# Shaping a nanobody against the strands and loops of YggL

The bacterial 50S ribosome-binding protein YggL posed a problem of mixed chemistry. At the site considered here, its strands displayed aliphatic and aromatic side chains beside acidic ones, while the surrounding loops added tyrosines, an arginine and exposed backbone. A binder had to cover the nonpolar surface without leaving polar groups stranded, cut off from both water and a partner.

The target sequence: MLKTLEIHNKKKRLRKKLYLGEFAIYGFEFNCKVNTNTEEELDKFLDDIIDLVERRALVVAGGGEPENFDMFVCSSYRYGSVTEEDRNAFAKWLSNHSLVSEMTISELVDVNYGI

The starting nanobody (VHH): QVQLQESGGGLEQPGGSLRLSCATSGVPFRIILMGWYRQAPGKQRELVATFFKTGRISYADFVEGRFTISRDNAKNTVYLQMNGLRPEDTAVYYCHAFIINLEDGRPGNYWGQGTQVTVSS

A model of the two together, with the target as the first chain:
């Protein structure tokens, strides 16, 4: 029994160190055009994104110009990943937003892969 | 702790060129994106260029094809090649990175100390 508990701890530590299984960190990115006529409209759009991000305990980075707006989305939790529910909430919110067009959203990506 | 270090700023004439560098160091990390911001006296900090881990690159409209962001994956370094410099490009340029800190698996935004770029007339 003690050996089994020690083995479980070692496997968990190894999964943690290697960011595998429950410790894999997933995120997603989206790109869109934000059809604004004023800086006030853009600021409101950004505030709405921040509200959505905070309600779901997420964190984002990116931005850019309204014509080519890009963001990457991650969980704010330690060892946390975004979920398909998070991705779907963003996709639904963006697709229903009156100012947004030309929206794309990636699948969940393991942050260990890529460049 | 993760650290960003800019270099390559300086004084230049209109039409001249500078190459900024930003090296990331410290504890183990995964870089999600890196980029450059600038802040002129009396103005808010503004995005210049971003390099995403997917390879996608984004530039601010005012860049007008004059600046090029690139990355050296082996060195965890991004560059901003600045050509066709103008007096309005005068600003402190800040390196930015969005990083997963592997010590605790938390994402975070990190900033360098800034490097001054001055374009005289």
């Amino acid at each position: 029994m003690l050996k089994t508990l020690e083995i479980h701890n070692k496997k968990k530590r190894l999964r943690k160190k290697l960011y595998l299984g429950e410790f894999a960190i997933y995120g997603f990115e989206f790109n869109c055009k934000v059809n604004t006529n004023t800086e006030e409209e853009l600021d409101k759009f950004l505030d709405d994104i921040i509200d959505l991000v905070e309600r779901r305990a997420l964190v984002v980075a990116g931005g850019g110009e309204p014509e080519n707006f890009d963001m990457f989305v991650c969980s704010s939790y330690r060892y946390g990943s975004v979920t398909e529910e998070d991705r779907n909430a963003f996709a639904k919110w963006l697709s229903n937003h009156s100012l947004v067009s030309e929206m794309t959203i990636s699948e969940l990506v393991d942050v260990n892969y890529g460049i | 702790q993760v650290q960003l270090q800019e270099s390559g700023g300086g004084l230049e004439q209109p039409g001249g060129s500078l190459r900024l560098s930003c090296a990331t160091s410290g504890v183990p990390f995964r870089i999600i994106l890196m980029g450059w911001y600038r802040q002129a006296p009396g103005k808010q900090r503004e995005l210049v260029a971003t390099f995403f881990k997917t390879g996608r690159i984004s530039y601010a409209d005012f860049v007008e094809g004059r600046f090029t962001i690139s990355r050296d994956n082996a060195k965890n370094t991004v560059y901003l090649q600045m050509n066709g410099l103008r007096p309005e490009d005068t600003a402190v340029y800040y390196c930015h990175a969005f990083i997963i800190n592997l010590e605790d698996g938390r994402p975070g935004n990190y900033w360098g100390q800034g490097t001054q770029v001055t374009v005289s007339s």

All structures and outcomes described here were computed, and none was tested by experiment. Residues were numbered sequentially along each chain, with no antibody numbering scheme. Each variant was made from the best design so far, called the parent, and compared with it.

## The CDR loops and the target's nonpolar face

The first variant carried P107M in the binder's CDR3. The predicted outcome for binding was a large decline. The proline had rested against target V59 and C74, whereas the methionine variant could not be placed reliably on the target. Proline is compact and restrains the backbone, so a long, flexible replacement may have cost both fit and loop shape.

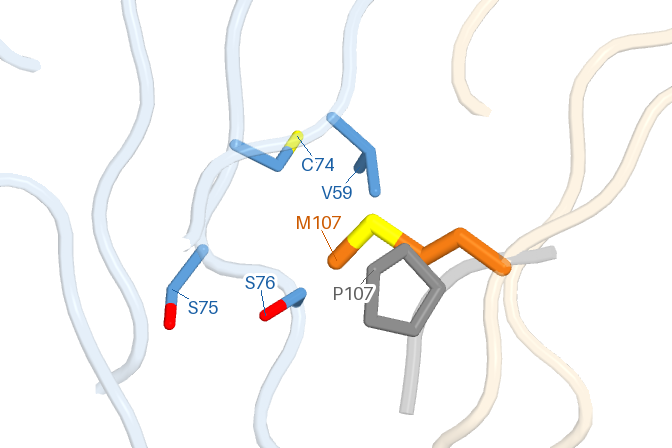
Binder mutation P107M near target V59, C74, S75 and S76, with the old side chain in gray, the new one in orange and target residues in blue. Here and below, any dashes link polar atoms that lie close in one sampled model; some don't hold up in repeat predictions, and the text doesn't count them.

I32Y and D104N, applied together, yielded a far looser predicted binder. In the parent, I32 of CDR1 lay against target F72, while D104 of CDR3 only grazed target R78 and Y79. No dependable complex emerged for the variant. A tyrosine might have crowded the target's phenylalanine, but its effect could not be separated from the loss of the aspartate's charge.

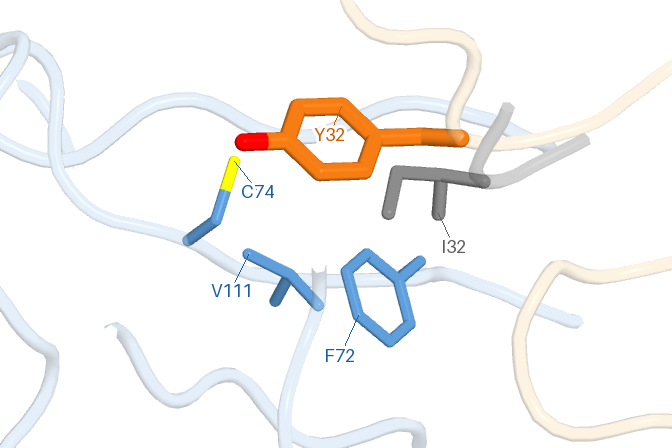
Binder mutation I32Y beside target F72, C74 and V111.

With L33Y and T54S in place, the parent was expected to remain the better binder. Binder L33 had covered target A61, and binder T54 had made only glancing contact with target E29 and I115. The variant's binding mode was uncertain. Either a bulky ring over the alanine or the missing threonine methyl group could have been responsible.

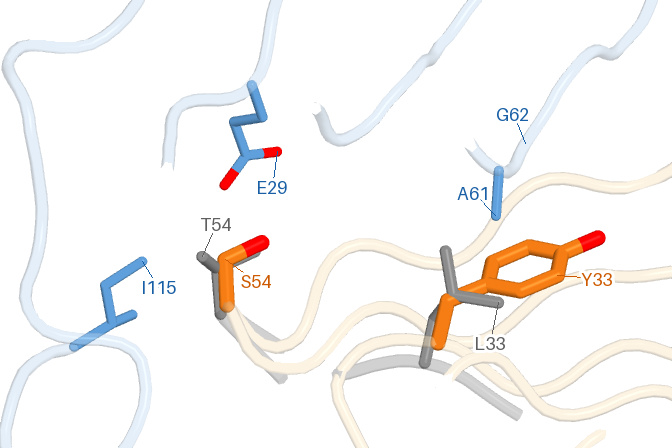
Binder mutations L33Y and T54S with target E29, A61, G62 and I115.

## The CDR3 tip and the target's loops

The next variant combined L102G and G105Y. Predicted binding fell steeply. Binder L102 had leaned on target Y19 and hydrogen-bonded to it through its own backbone, while binder G105 had formed a backbone-to-backbone hydrogen bond with target Y79. The variant found no well-defined position. It had given up a nonpolar side chain and filled a glycine site at once, so neither mutation could take the blame alone.

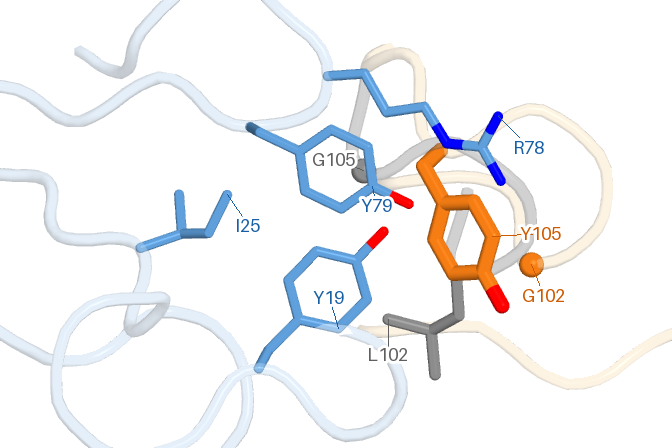
Binder mutations L102G and G105Y among target Y19, I25, R78 and Y79.

G105P, applied by itself, yielded a looser binder in the prediction. Where the glycine had paired with the backbone of target Y79, the proline's contacts could not be established. Proline lacks an amide hydrogen and allows few backbone angles, either of which could have disturbed that pairing.

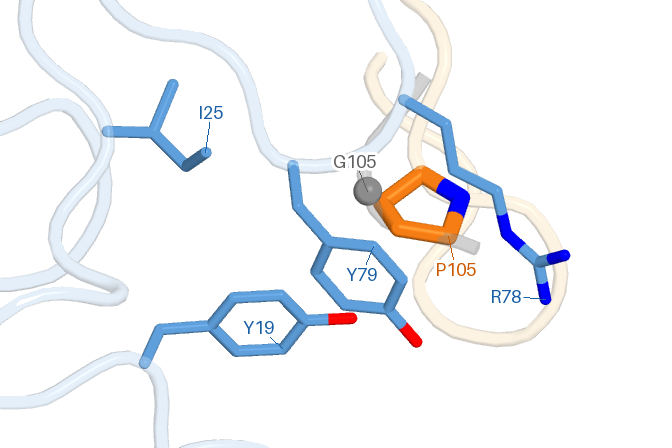
Binder mutation G105P near target Y19, I25, R78 and Y79.

When G105K was introduced, the parent was predicted to be much the better binder. Again no trustworthy arrangement replaced the one containing the bond to target Y79. A positive charge near target R78 may have hurt, but the losses with both proline and lysine suggested a more general need for glycine's small size or backbone freedom.

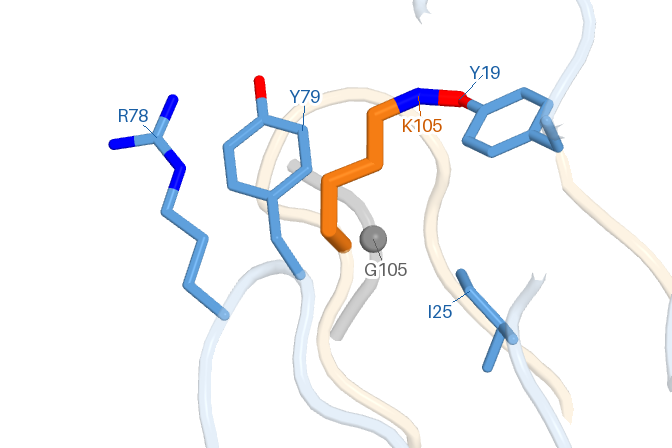
Binder mutation G105K near target Y19, I25, R78 and Y79.

The neighbouring binder position received D104E. The computed outcome for binding was a decline. The aspartate had only brushed target R78 and Y79, and the glutamate variant could not be positioned with confidence. Such faint contacts did not explain why an extra methylene group mattered.

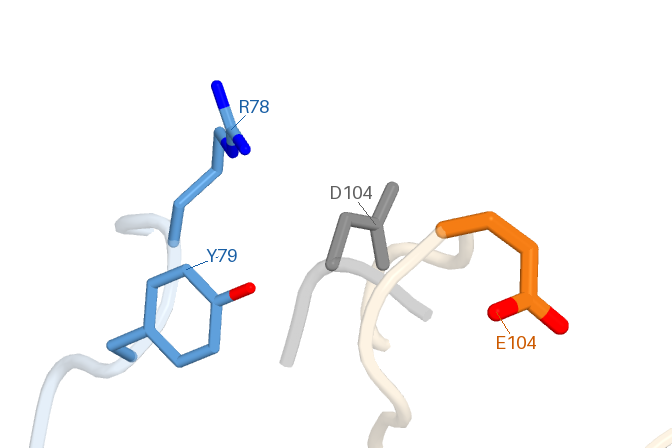
Binder mutation D104E, laid onto the parent's pose, beside target R78 and Y79.

## Basic side chains at the rim

R30Y, applied to CDR1, yielded a weaker predicted binder. The arginine had hydrogen-bonded to target N112, and the tyrosine variant had no reliable docking geometry. A rigid phenol may have been unable to reproduce the reach of a flexible hydrogen-bond donor. The starting design remained the parent.

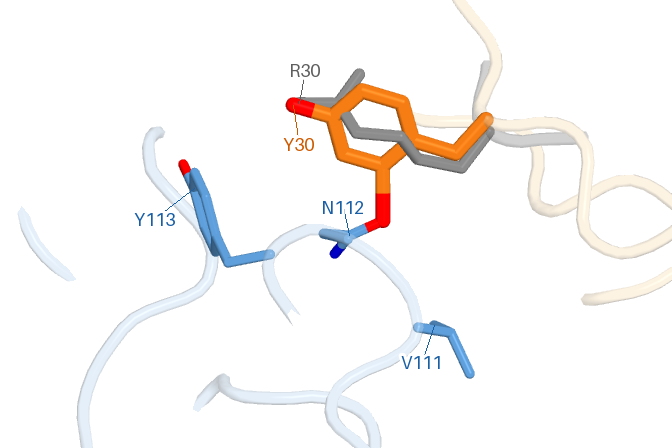
Binder mutation R30Y near target V111, N112 and Y113.

Once K53L and R106L were made together, the parent was outperformed in predicted binding. Binder K53 had touched target I115 and hydrogen-bonded to the backbone of target V111. Its leucine replacement gave up the bond, kept I115 and reached target F72. Binder R106 had hydrogen-bonded to the backbone of target S76 but lay against the like-charged target R78. Leucine there also surrendered the bond, while keeping the R78 contact without the charge.

Elsewhere, binder T54 gained a hydrogen bond to target E29, binder R56 met target N31, and binder P107 lost contact with target C74. Better nonpolar coverage and relief of repulsion plausibly outweighed the lost bonds, although neither mutation was tested alone. Both were carried forward.

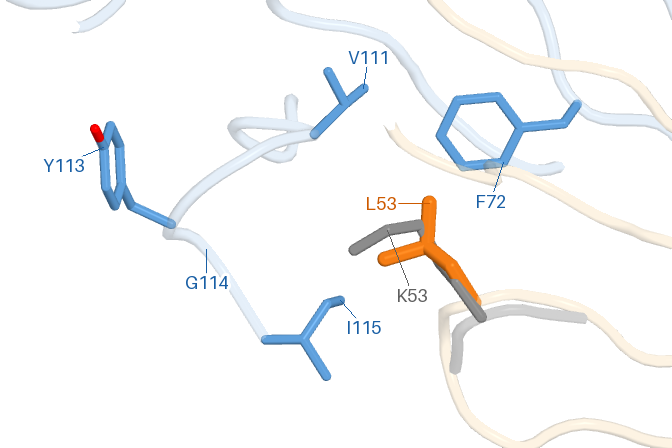
Binder mutation K53L among target F72, V111, Y113 and I115.

## Along CDR3

The new parent was given P107K. Predicted binding declined. The proline had contacted target V59 and S76, whereas the lysine lay against target I25 and hydrogen-bonded to the backbone of target S75 and Y77. Binder F52 also gained contact with target F72, and the backbone of binder D104 bonded to target R78, but binder G105 lost its pairing with target Y79. As with methionine, removing the proline probably altered the loop in a way that new contacts could not repay.

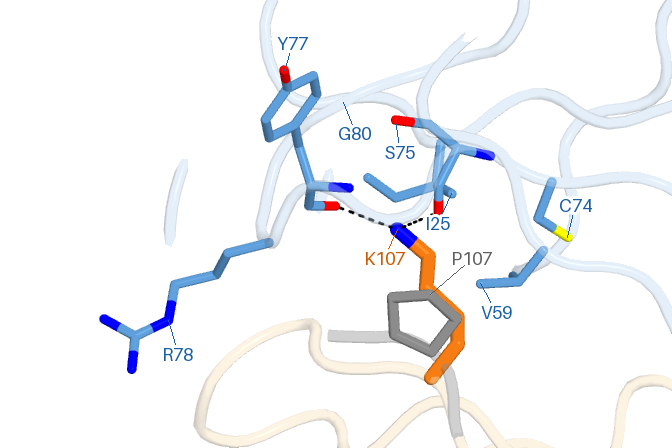
Binder mutation P107K with target I25, V59, C74, S75 and Y77.

I100Y, applied to the same parent, yielded a tighter predicted binder. The isoleucine had touched only target I25, while the tyrosine spanned target Y19, I25 and V111. Its broad ring appeared to suit a nonpolar patch too wide for the smaller side chain. Binder F52 and R56 gained contact with target F72 and E29, respectively. A backbone hydrogen bond from binder E103 to target Y79 appeared, and one from binder G105 to target Y19 disappeared. This variant became the parent.

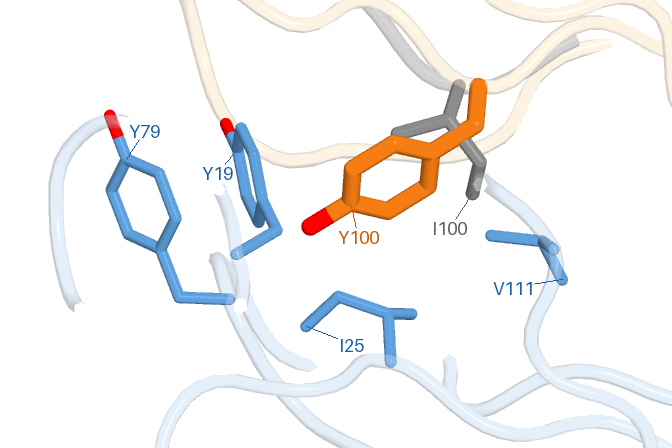
Binder mutation I100Y among target Y19, I25, Y79 and V111.

When D104E was made in this background, the parent was surpassed as a predicted binder. Aspartate and glutamate both hydrogen-bonded to target R78 through their backbone, and binder E103 lost its bond to target Y79, so the contacts did not account for the gain. The mutation was kept. It had been unfavorable before K53L, R106L and I100Y were present, which showed that even a conservative substitution could depend on its surroundings.

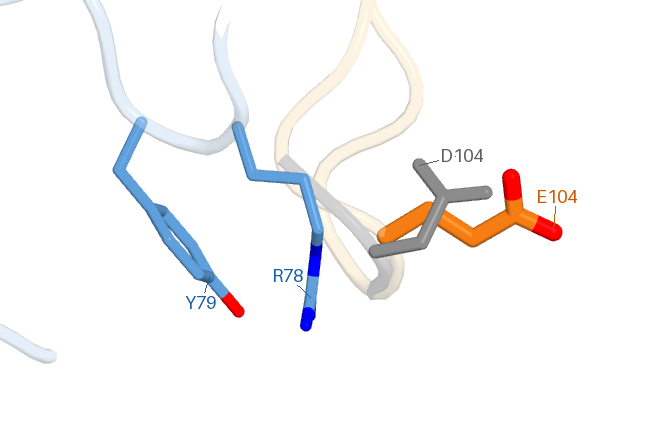
Binder mutation D104E beside target R78 and Y79.

## Contacts across the target's strands

In CDR2, the binder received S58K. The prediction was essentially no change in binding, and the parent was retained. Serine had hydrogen-bonded to target N68 and D70. Lysine lay along both, formed a salt bridge with D70 and bonded to the backbone of target G63 and N68, while binder E103 regained its bond to target Y79. However, binder R56 lost its packing against target E29, N31 and D70. The lysine seemed to have gained at its neighbour's expense.

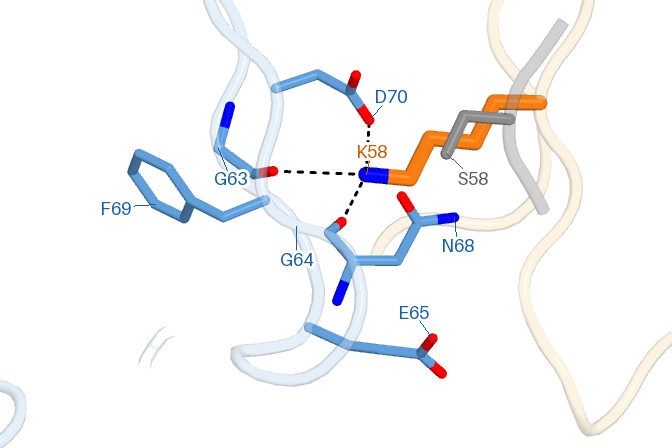
Binder mutation S58K near target G63, E65, N68 and D70.

N109Q, applied to CDR3, yielded a binder predicted to be about equivalent to the parent. Asparagine had scarcely reached target V60 and A61, whereas the longer glutamine bonded to the V60 backbone and rested on A61. The cost of ordering and desolvating a flexible amide may have cancelled the benefit. The mutation was not kept.

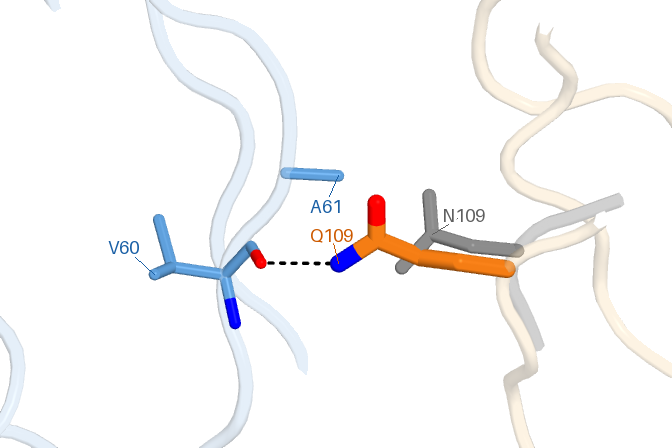
Binder mutation N109Q beside target V60 and A61.

With I32A in CDR1, the parent was expected to be the better binder by far. The isoleucine had nestled against target F72 and V111, and without it no convincing complex was obtained. This variant isolated the position, and suggested that alanine was too small to cover those nonpolar side chains.

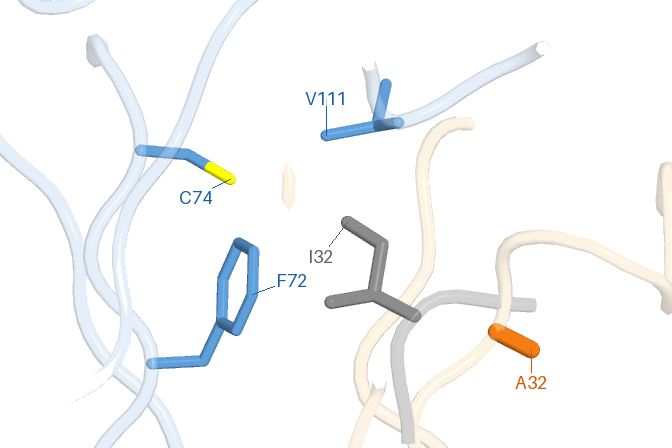
Binder mutation I32A, laid onto the parent's pose, with target F72, C74 and V111.

## CDR3 side chains and backbone

Another variant carried E103D. Predicted binding was about unchanged, and the parent stayed. Glutamate and aspartate alike only skimmed target R78 and Y79, so shortening the side chain while preserving its charge apparently disturbed little.

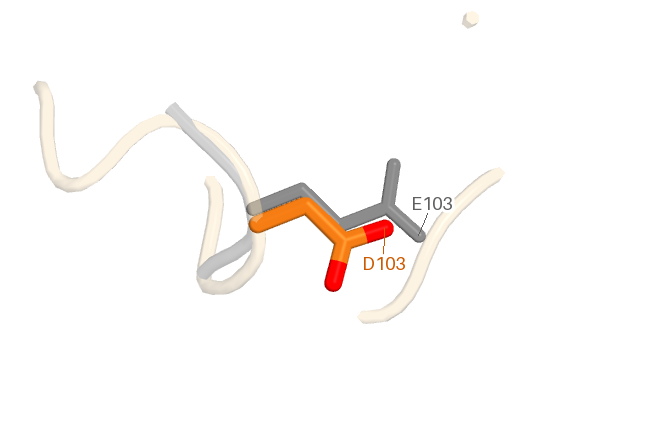
Binder mutation E103D, with no target residue close enough to be drawn.

I99L yielded a binder modelled as roughly equal to the parent, and was not adopted. Neither isomer made lasting contact with the target. Although the position lay between the binder's contact residues F98 and Y100, its side chain probably pointed away from the interface.

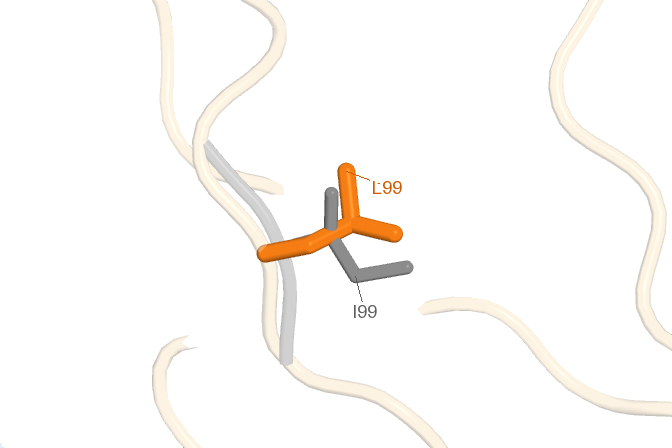
Binder mutation I99L, with no target residue near enough to appear.

When G105L was made, the parent remained the better predicted binder. Leucine preserved the backbone pairing with target Y79 and added contacts with target Y19, R78 and Y79. Farther away, binder R30 bonded to target N112, and binder L53 and T54 met target V109 and E29, respectively. Yet target Y19 lost both its contact with binder Y100 and its hydrogen bond to the backbone of binder L102. The leucine appeared to displace its neighbours, consistent with the poorer predictions for every other replacement of this glycine.

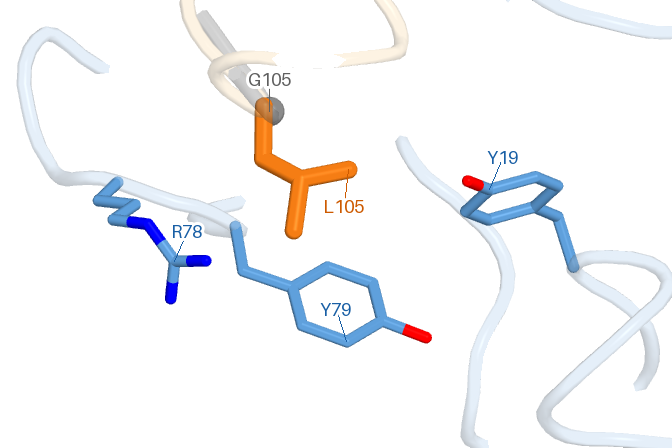
Binder mutation G105L among target Y19, R78 and Y79.

## The interface as a whole

The best design carried K53L, I100Y, D104E and R106L. It was predicted to bind far better than the starting nanobody, and its interface was modelled with confidence.

Its sequence: QVQLQESGGGLEQPGGSLRLSCATSGVPFRIILMGWYRQAPGKQRELVATFFLTGRISYADFVEGRFTISRDNAKNTVYLQMNGLRPEDTAVYYCHAFIYNLEEGLPGNYWGQGTQVTVSS

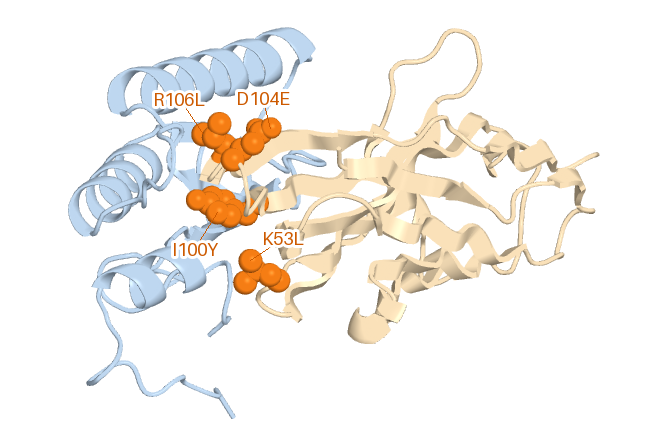
The whole final complex, with the target in pale blue, the binder in pale orange and the side chains that differ from the start as orange spheres.

The predictions favored broad nonpolar coverage. Binder I32 and L53 covered target F72 and V111, with binder F52 also meeting F72, while binder L33, F98 and P107 shared the patch formed by target V59, A61 and C74. Isoleucine was preferred to alanine at binder position 32, and tyrosine to isoleucine at position 100, where the ring bridged target Y19, I25 and V111. Leucines at binder positions 53 and 106 were favored as a pair over basic residues, one of which had faced target R78.

Polar groups carried the edges of the modelled interface. Binder R56 formed salt bridges with target E29 and D70, supported by the hydroxyls of binder T54 and S58, and arginine was preferred to tyrosine at binder position 30 beside target N112. The backbone of binder L102, E104 and G105 engaged target Y19, R78 and Y79, respectively, although glutamate at 104 helped only in the later background.

The predictions argued against replacing binder G105 or P107 and against trimming I32, and they gave no reward for extra polar contacts at binder positions 58 and 109. They favored a binder that filled the target's nonpolar patches, met its acids with hydrogen-bond donors and positive charge, and left the glycine and proline of CDR3 in place.